Reading substitutions in a minibinder against alkylmercury lyase

The target is alkylmercury lyase from Actinomycetes, possibly a single domain of it: MLIELRSVPDCPNLVPARELLRACLAEHGLPVEFVELVGEYPSPSVLVNGTDVMGANGGGASCRLDLPTAVAIRAALTAATRRAGRDGVG

The starting binder is: NNFPINGRKISRKEFIELARQIAEMMVKAFPKETNVLEFFEELVKNGASPKEIYKSLKEILERSIKKVGKPWANGFLEDLEEIYKAL

Predicted starting complex, target first:
Amino acid sequence: MLIELRSVPDCPNLVPARELLRACLAEHGLPVEFVELVGEYPSPSVLVNGTDVMGANGGGASCRLDLPTAVAIRAALTAATRRAGRDGVG
Amino acid sequence: NNFPINGRKISRKEFIELARQIAEMMVKAFPKETNVLEFFEELVKNGASPKEIYKSLKEILERSIKKVGKPWANGFLEDLEEIYKAL
Repeated sequence: MLIELRSVPDCPNLVPARELLRACLAEHGLPVEFVELVGEYPSPSVLVNGTDVMGANGGGASCRLDLPTAVAIRAALTAATRRAGRDGVG
Repeated sequence: NNFPINGRKISRKEFIELARQIAEMMVKAFPKETNVLEFFEELVKNGASPKEIYKSLKEILERSIKKVGKPWANGFLEDLEEIYKAL
């Protein structure tokens, strides 16, 4: 499972998004670990296995108020955990 | 997060609340510039219309982006346009 937090430099909304992602990971019993990328991205964005949890489809550098939500992150983590269990030794 | 999507209409009160959040982002993104939040609060205190608030924040934001060169802050302009359009 690959988890990414993408942002533009100095996006004011990165901190709340990071904290929310950390909380959702801990809540799922997962390691609180993810790749942070800074660049020309829609910001802030949370991706699970390369898919934006909000369903966004790419785009250029932009810091917006439409933040990742706990509901979206939880749904993506649940789906990814279920897929990993199916593929793993279980 | 109550950001209006898909043309949802908002009240004057909601517009002011979201505009305040945009002004807060502007302060964080442009920390060496004039404190736009103090200016915003003065506009609200003096009974400025949503149109006056929109124009003032837009002008400051456009000037700040040009001066500092943070093109990603155009997202704040998009947010501002969306909330004004939602009135």

All structures here are modeled, and every effect on binding is a prediction rather than a measurement.

Is F3K a mutant I'd regret ordering? In the starting binder, the first parent sequence, loop residue F3 rests against target L65.

Prediction: Probably; binding gets worse. No reliable pose emerges, perhaps because lysine replaces the ring's hydrophobic contact poorly in this setting.

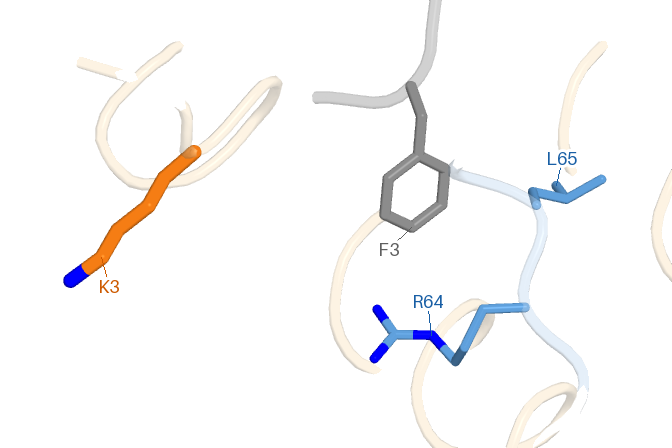
F3K overlaid on the parent's pose near target R64 and L65, with the old side chain gray, the new one orange and the target blue. In every panel, a dashed line is a polar contact in that particular model; the description keeps to bonds found in a majority of the models.

How does P4N+M26F+K32E+I60V compare with the parent in affinity? None of these binder residues touches the target consistently.

Prediction: It falls short, with no dependable pose. Contacts do not explain the loss.

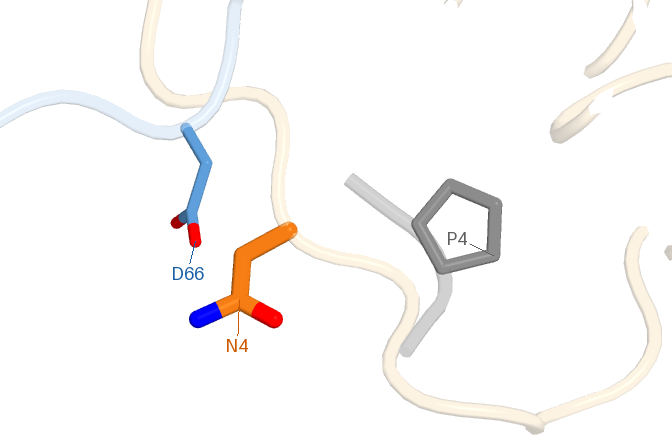
P4N overlaid on the parent's pose near target D66.

Is binding enhanced by F76Y? F76, in the binder's fourth helix, lies against target P12 and C63.

Prediction: No, diminished, and the pose is uncertain. The added hydroxyl may be poorly accommodated at this largely nonpolar contact.

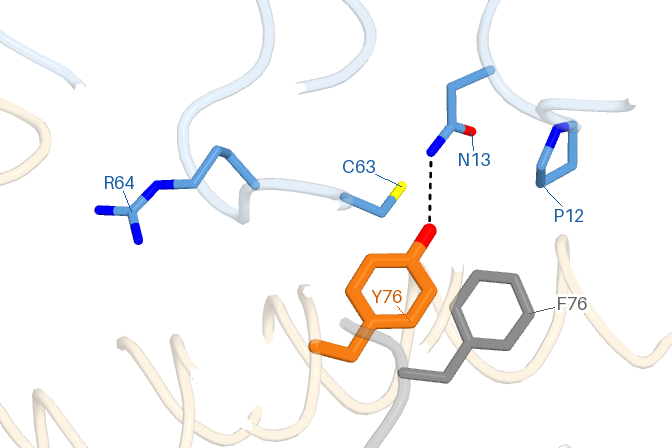
F76Y beside target P12, N13, C63 and R64.

Would I regret ordering W72M? W72, also in helix four, touches target V8, D10, C11, P12, A61 and C63, and shares a backbone-to-backbone hydrogen bond with C63.

Prediction: Probably; binding gets much worse, without a trustworthy pose. A slim, flexible methionine likely cannot cover the surface that the broad indole ring spans.

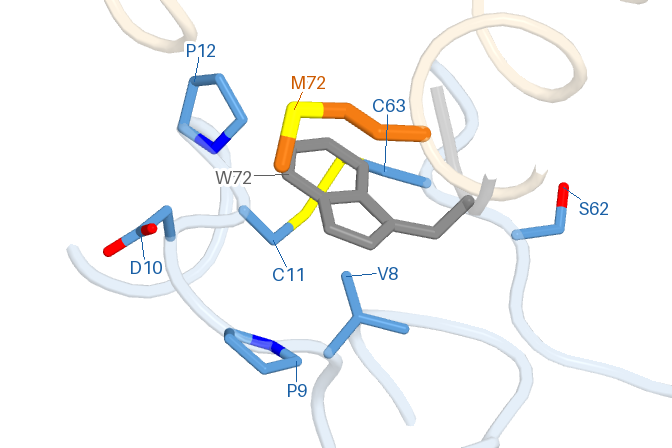
W72M overlaid on the parent's pose by target V8 through P12, S62 and C63.

How does K28F+A29Y+E78K+D79E measure up to the parent? In helix one, K28 touches target P12 and A29 grazes it. In helix four, E78 and D79 form salt bridges with target R64, and D79 also touches target L65 and hydrogen-bonds to its backbone.

Prediction: It falls short, and its placement is uncertain. Putting lysine beside arginine could hurt, but no single substitution can be blamed.

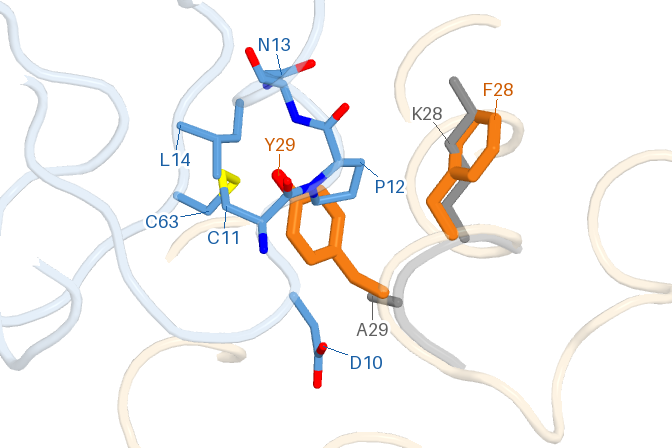
A29Y and K28F overlaid on the parent's pose by target D10 through L14 and C63.

Does Q21L+F76W enhance binding? Q21, in helix one, contacts target L65, while F76 contacts target P12 and C63.

Prediction: Yes, and this mutant becomes the parent sequence. L21 has no lasting contact. W76 keeps both partners and adds a hydrogen bond to the C63 backbone, while binder W72 gains target S62 and binder E82 pairs with target R64. The indole NH, absent from phenylalanine and tyrosine, plausibly helps, though the two substitutions are not separated here.

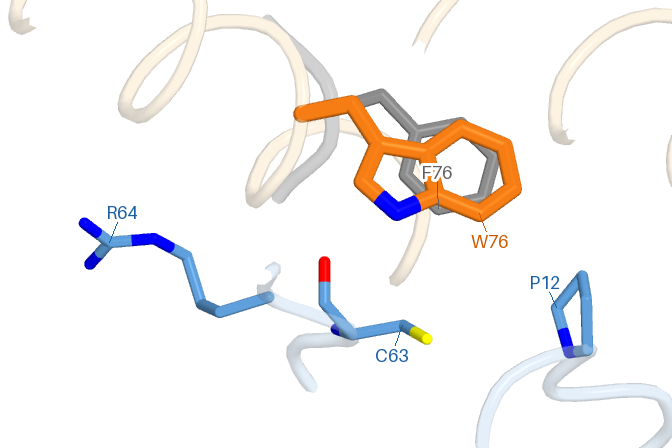
F76W beside target P12, C63 and R64.

Is F3K+I5A+N35H+I60V an order I'd regret? In this parent, F3 touches target L65 and D66; the other three have no regular target contact.

Prediction: No, binding improves, and all four carry forward. K3 keeps both contacts and adds a salt bridge and a backbone hydrogen bond with D66, despite lying near the like-charged target R64. A5, H35 and V60 stay off the interface. Binder N2 now touches D66 and hydrogen-bonds to the target L67 backbone, and L21 reaches L65, though W72 loses target D10. F3K alone fared worse in the starting binder, so any benefit seems to depend on the surrounding sequence.

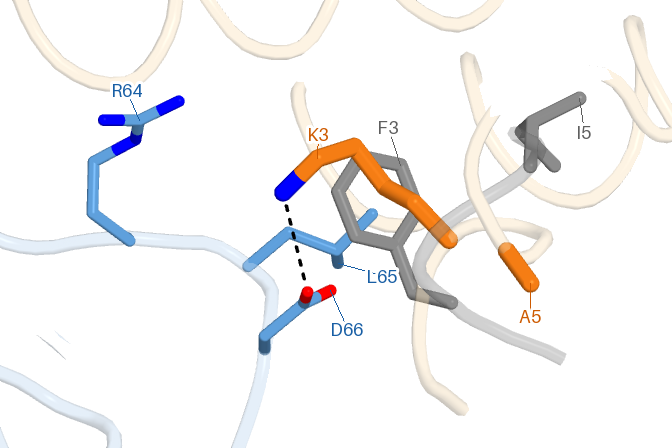
F3K and I5A near target R64, L65 and D66.

How does I22Y+W72L compare with the parent? I22, in helix one, just brushes target L65. W72 covers target V8, A61, S62 and C63, with its backbone bond to C63.

Prediction: It falls far short, with no reliable pose. Leucine, like methionine, may be too small at 72, although Y22 could contribute.

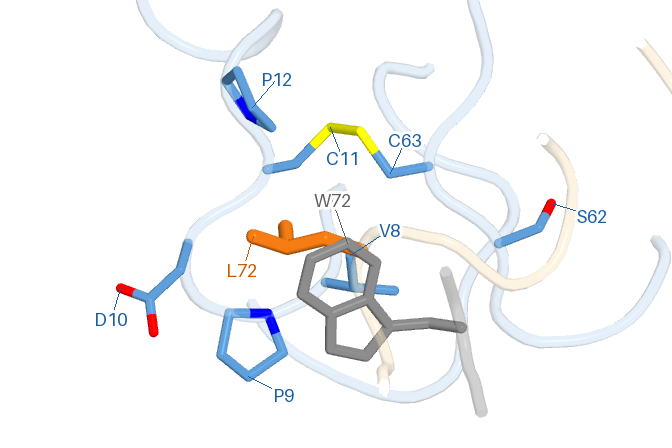
W72L overlaid on the parent's pose by target V8 through P12, S62 and C63.

Is binding enhanced by K3F+L21Q? Both residues touch target L65, and K3 also has its salt bridge and backbone bond with target D66.

Prediction: No, diminished. Q21 still touches L65, and F3 touches L65 and D66 but makes neither polar bond. Binder N1 gains a hydrogen bond to the L65 backbone, while N2 loses target D66 and L67, and W76 loses target R64. A looser grip by the binder's opening loop is a likely cause.

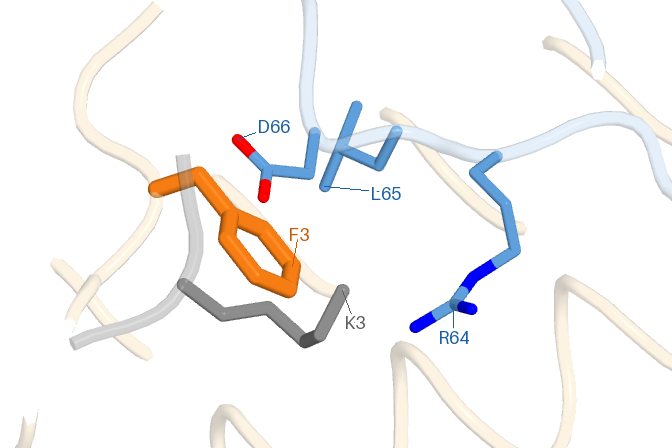
K3F near target R64, L65 and D66.

Would K28E be a regrettable order? K28 leans on target P12.

Prediction: Not really; binding is about the same, and the parent stays. E28 also touches P12, suggesting that the sign of the charge matters little here.

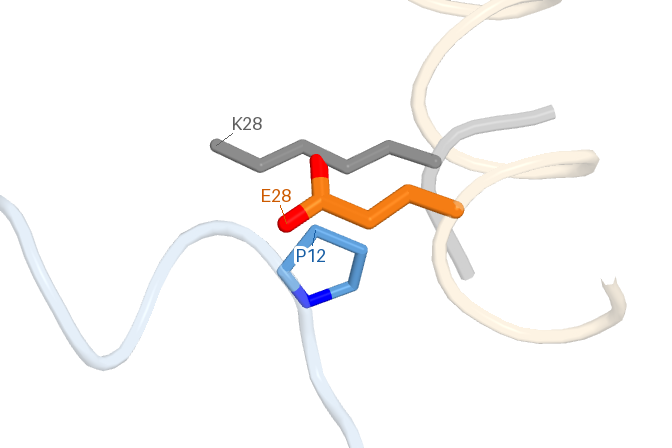
K28E beside target P12.

Where does K3H+I22Y+K28W+W76I stand against the parent? K3 pairs with target D66 and touches L65, I22 grazes L65, and K28 meets target P12. W76 contacts target P12, C63 and R64 and hydrogen-bonds to the C63 backbone.

Prediction: Far below it, with no dependable pose. Isoleucine lacks the indole NH and histidine is mostly uncharged, so two polar links may be lost, but their effects cannot be told apart from the other changes.

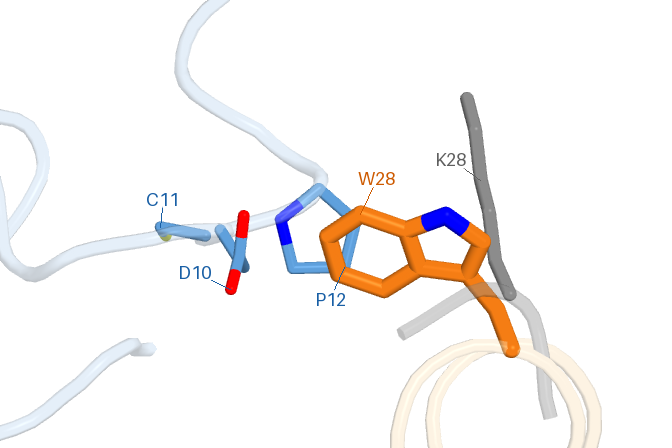
K28W overlaid on the parent's pose by target D10, C11 and P12.

Does L21Q alone enhance binding? L21 sits against target L65.

Prediction: Yes, and this mutant is the new parent sequence. Q21 only skims L65, so contacts do not explain the gain. The result does point to K3F as the cause of the loss in K3F+L21Q, and to F76W as the likely source of the gain in Q21L+F76W.

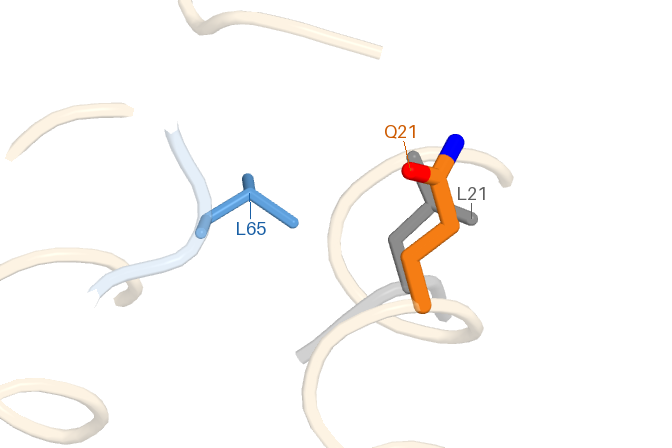
L21Q beside target L65.

Is M25R something I'd regret ordering? M25, in helix one, packs against target P12, N13 and L65.

Prediction: Probably; binding gets much worse, and the pose is unreliable. Arginine likely forces a bulky charged group into a mostly nonpolar spot that methionine fits.

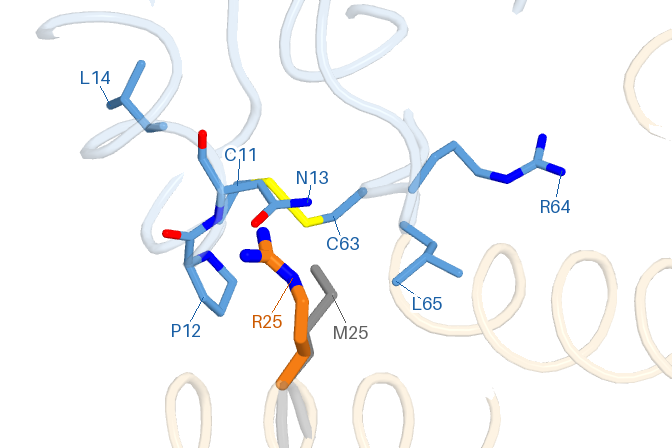
M25R overlaid on the parent's pose by target C11 through L14 and C63 through L65.

How does K3F+R8K+A29F+R63K compare with the parent? K3 touches target L65 and bonds with D66, and A29 now rests on target P12. Binder R8 and R63 have no consistent target contact.

Prediction: It falls far short, without a trustworthy pose. Losing the D66 salt bridge and crowding P12 with a ring at 29 are both plausible causes.

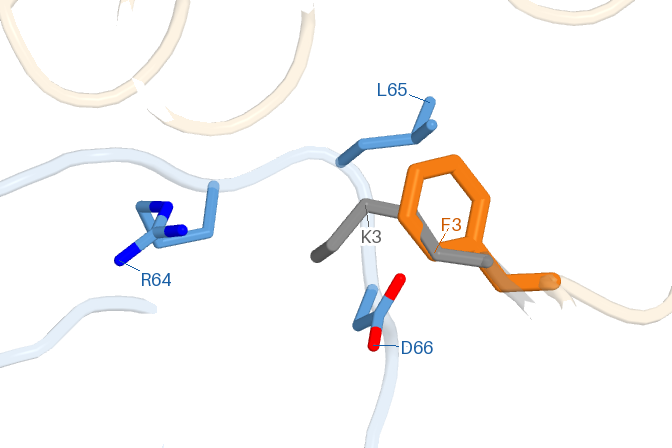
K3F overlaid on the parent's pose near target R64, L65 and D66.

Is binding enhanced by L18W+M25F+A29E+E82D? In helix one, L18 touches target L65, M25 touches P12, N13 and L65, and A29 touches P12. E82, in helix four, forms a salt bridge with target R64.

Prediction: No, greatly diminished, with no reliable pose. Three bulkier residues may overfill the helix-one face, and aspartate may not reach R64; none is tested alone.

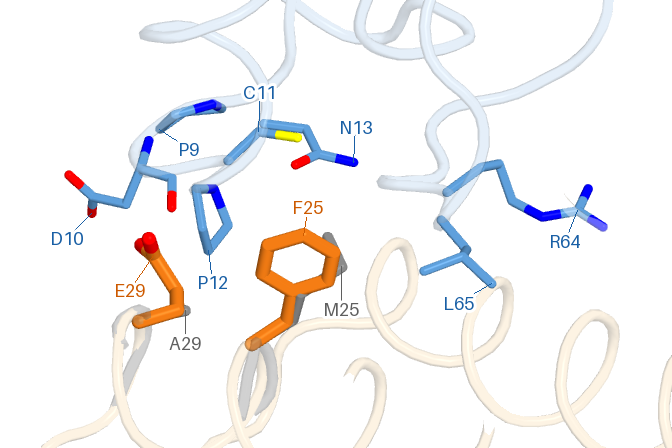
M25F and A29E overlaid on the parent's pose by target P9 through N13, R64 and L65.

Would I regret ordering M25T+E78W? M25 spans target P12, N13 and L65, and E78 pairs with target R64.

Prediction: Probably; binding gets much worse. T25 merely grazes P12, W78 lies against R64 without a salt bridge, and binder W76 loses P12 and R64. Threonine seems too short to fill methionine's place, though the lost charge pair may matter too.

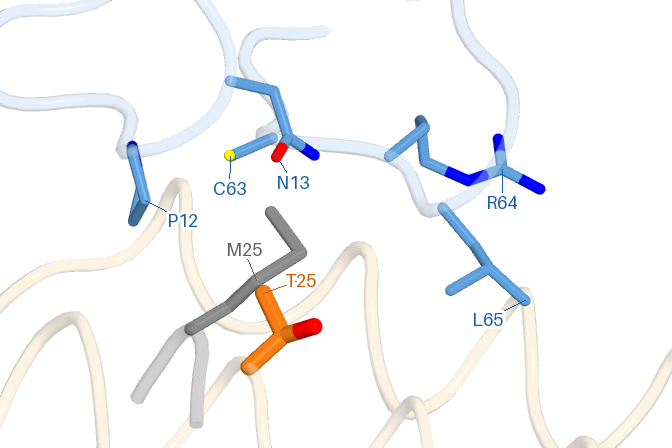
M25T near target P12, N13, C63, R64 and L65.

How does D79E compare with the parent? D79 touches target R64 and L65, forming a salt bridge with the first and a hydrogen bond to the backbone of the second.

Prediction: It falls far short, and the pose is uncertain. The charge is unchanged, so the extra methylene probably moves the carboxylate out of position for making both bonds.

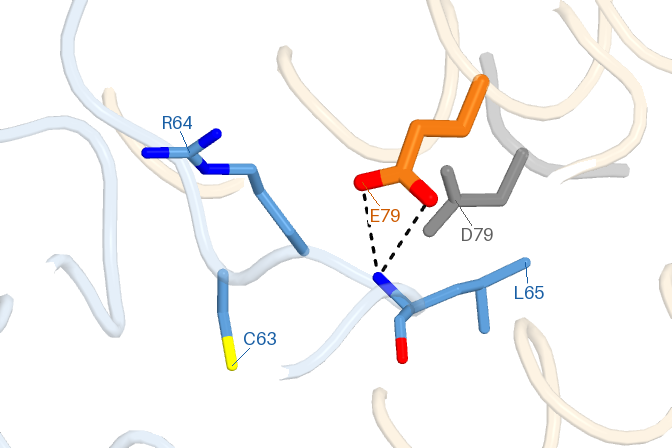
D79E near target C63, R64 and L65.

The best design is therefore the L21Q mutant, which differs from the start by F3K+I5A+N35H+I60V+F76W. It has a confidently modeled interface and is predicted to bind far better than the start: NNKPANGRKISRKEFIELARQIAEMMVKAFPKETHVLEFFEELVKNGASPKEIYKSLKEVLERSIKKVGKPWANGWLEDLEEIYKAL

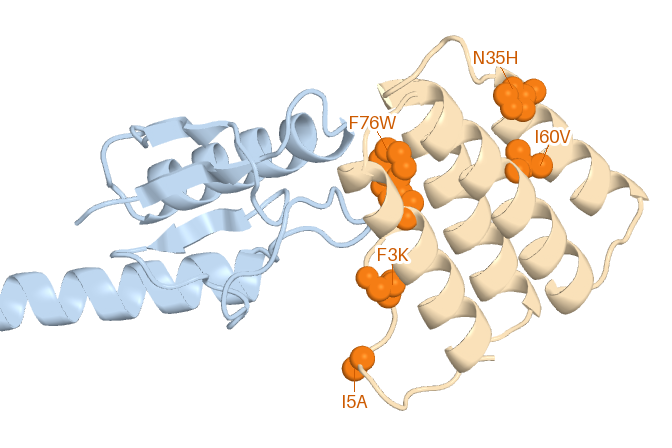
The final complex, with the target pale blue, the binder pale orange and side chains that differ from the start as orange spheres.

For this target, the predictions favor two binder tryptophans: W72 spread over target V8 and A61 through C63, and W76 on target P12, C63 and R64, each hydrogen-bonded to the C63 backbone. They favor a flexible, nonpolar M25 between target P12 and L65, flanked by L18, I22 and a small A29, though these three are changed only in combination. Target R64 is met by binder E78, D79 and E82, with the shorter aspartate preferred at 79. In the improved sequence, binder K3 pairs with target D66, and glutamine beats leucine at 21. Position 28 accepts either charge.

The predictions argue against smaller side chains at 72, tyrosine at 76, arginine at 25, glutamate at 79 and, once K3 is paired with target D66, a return to phenylalanine at 3.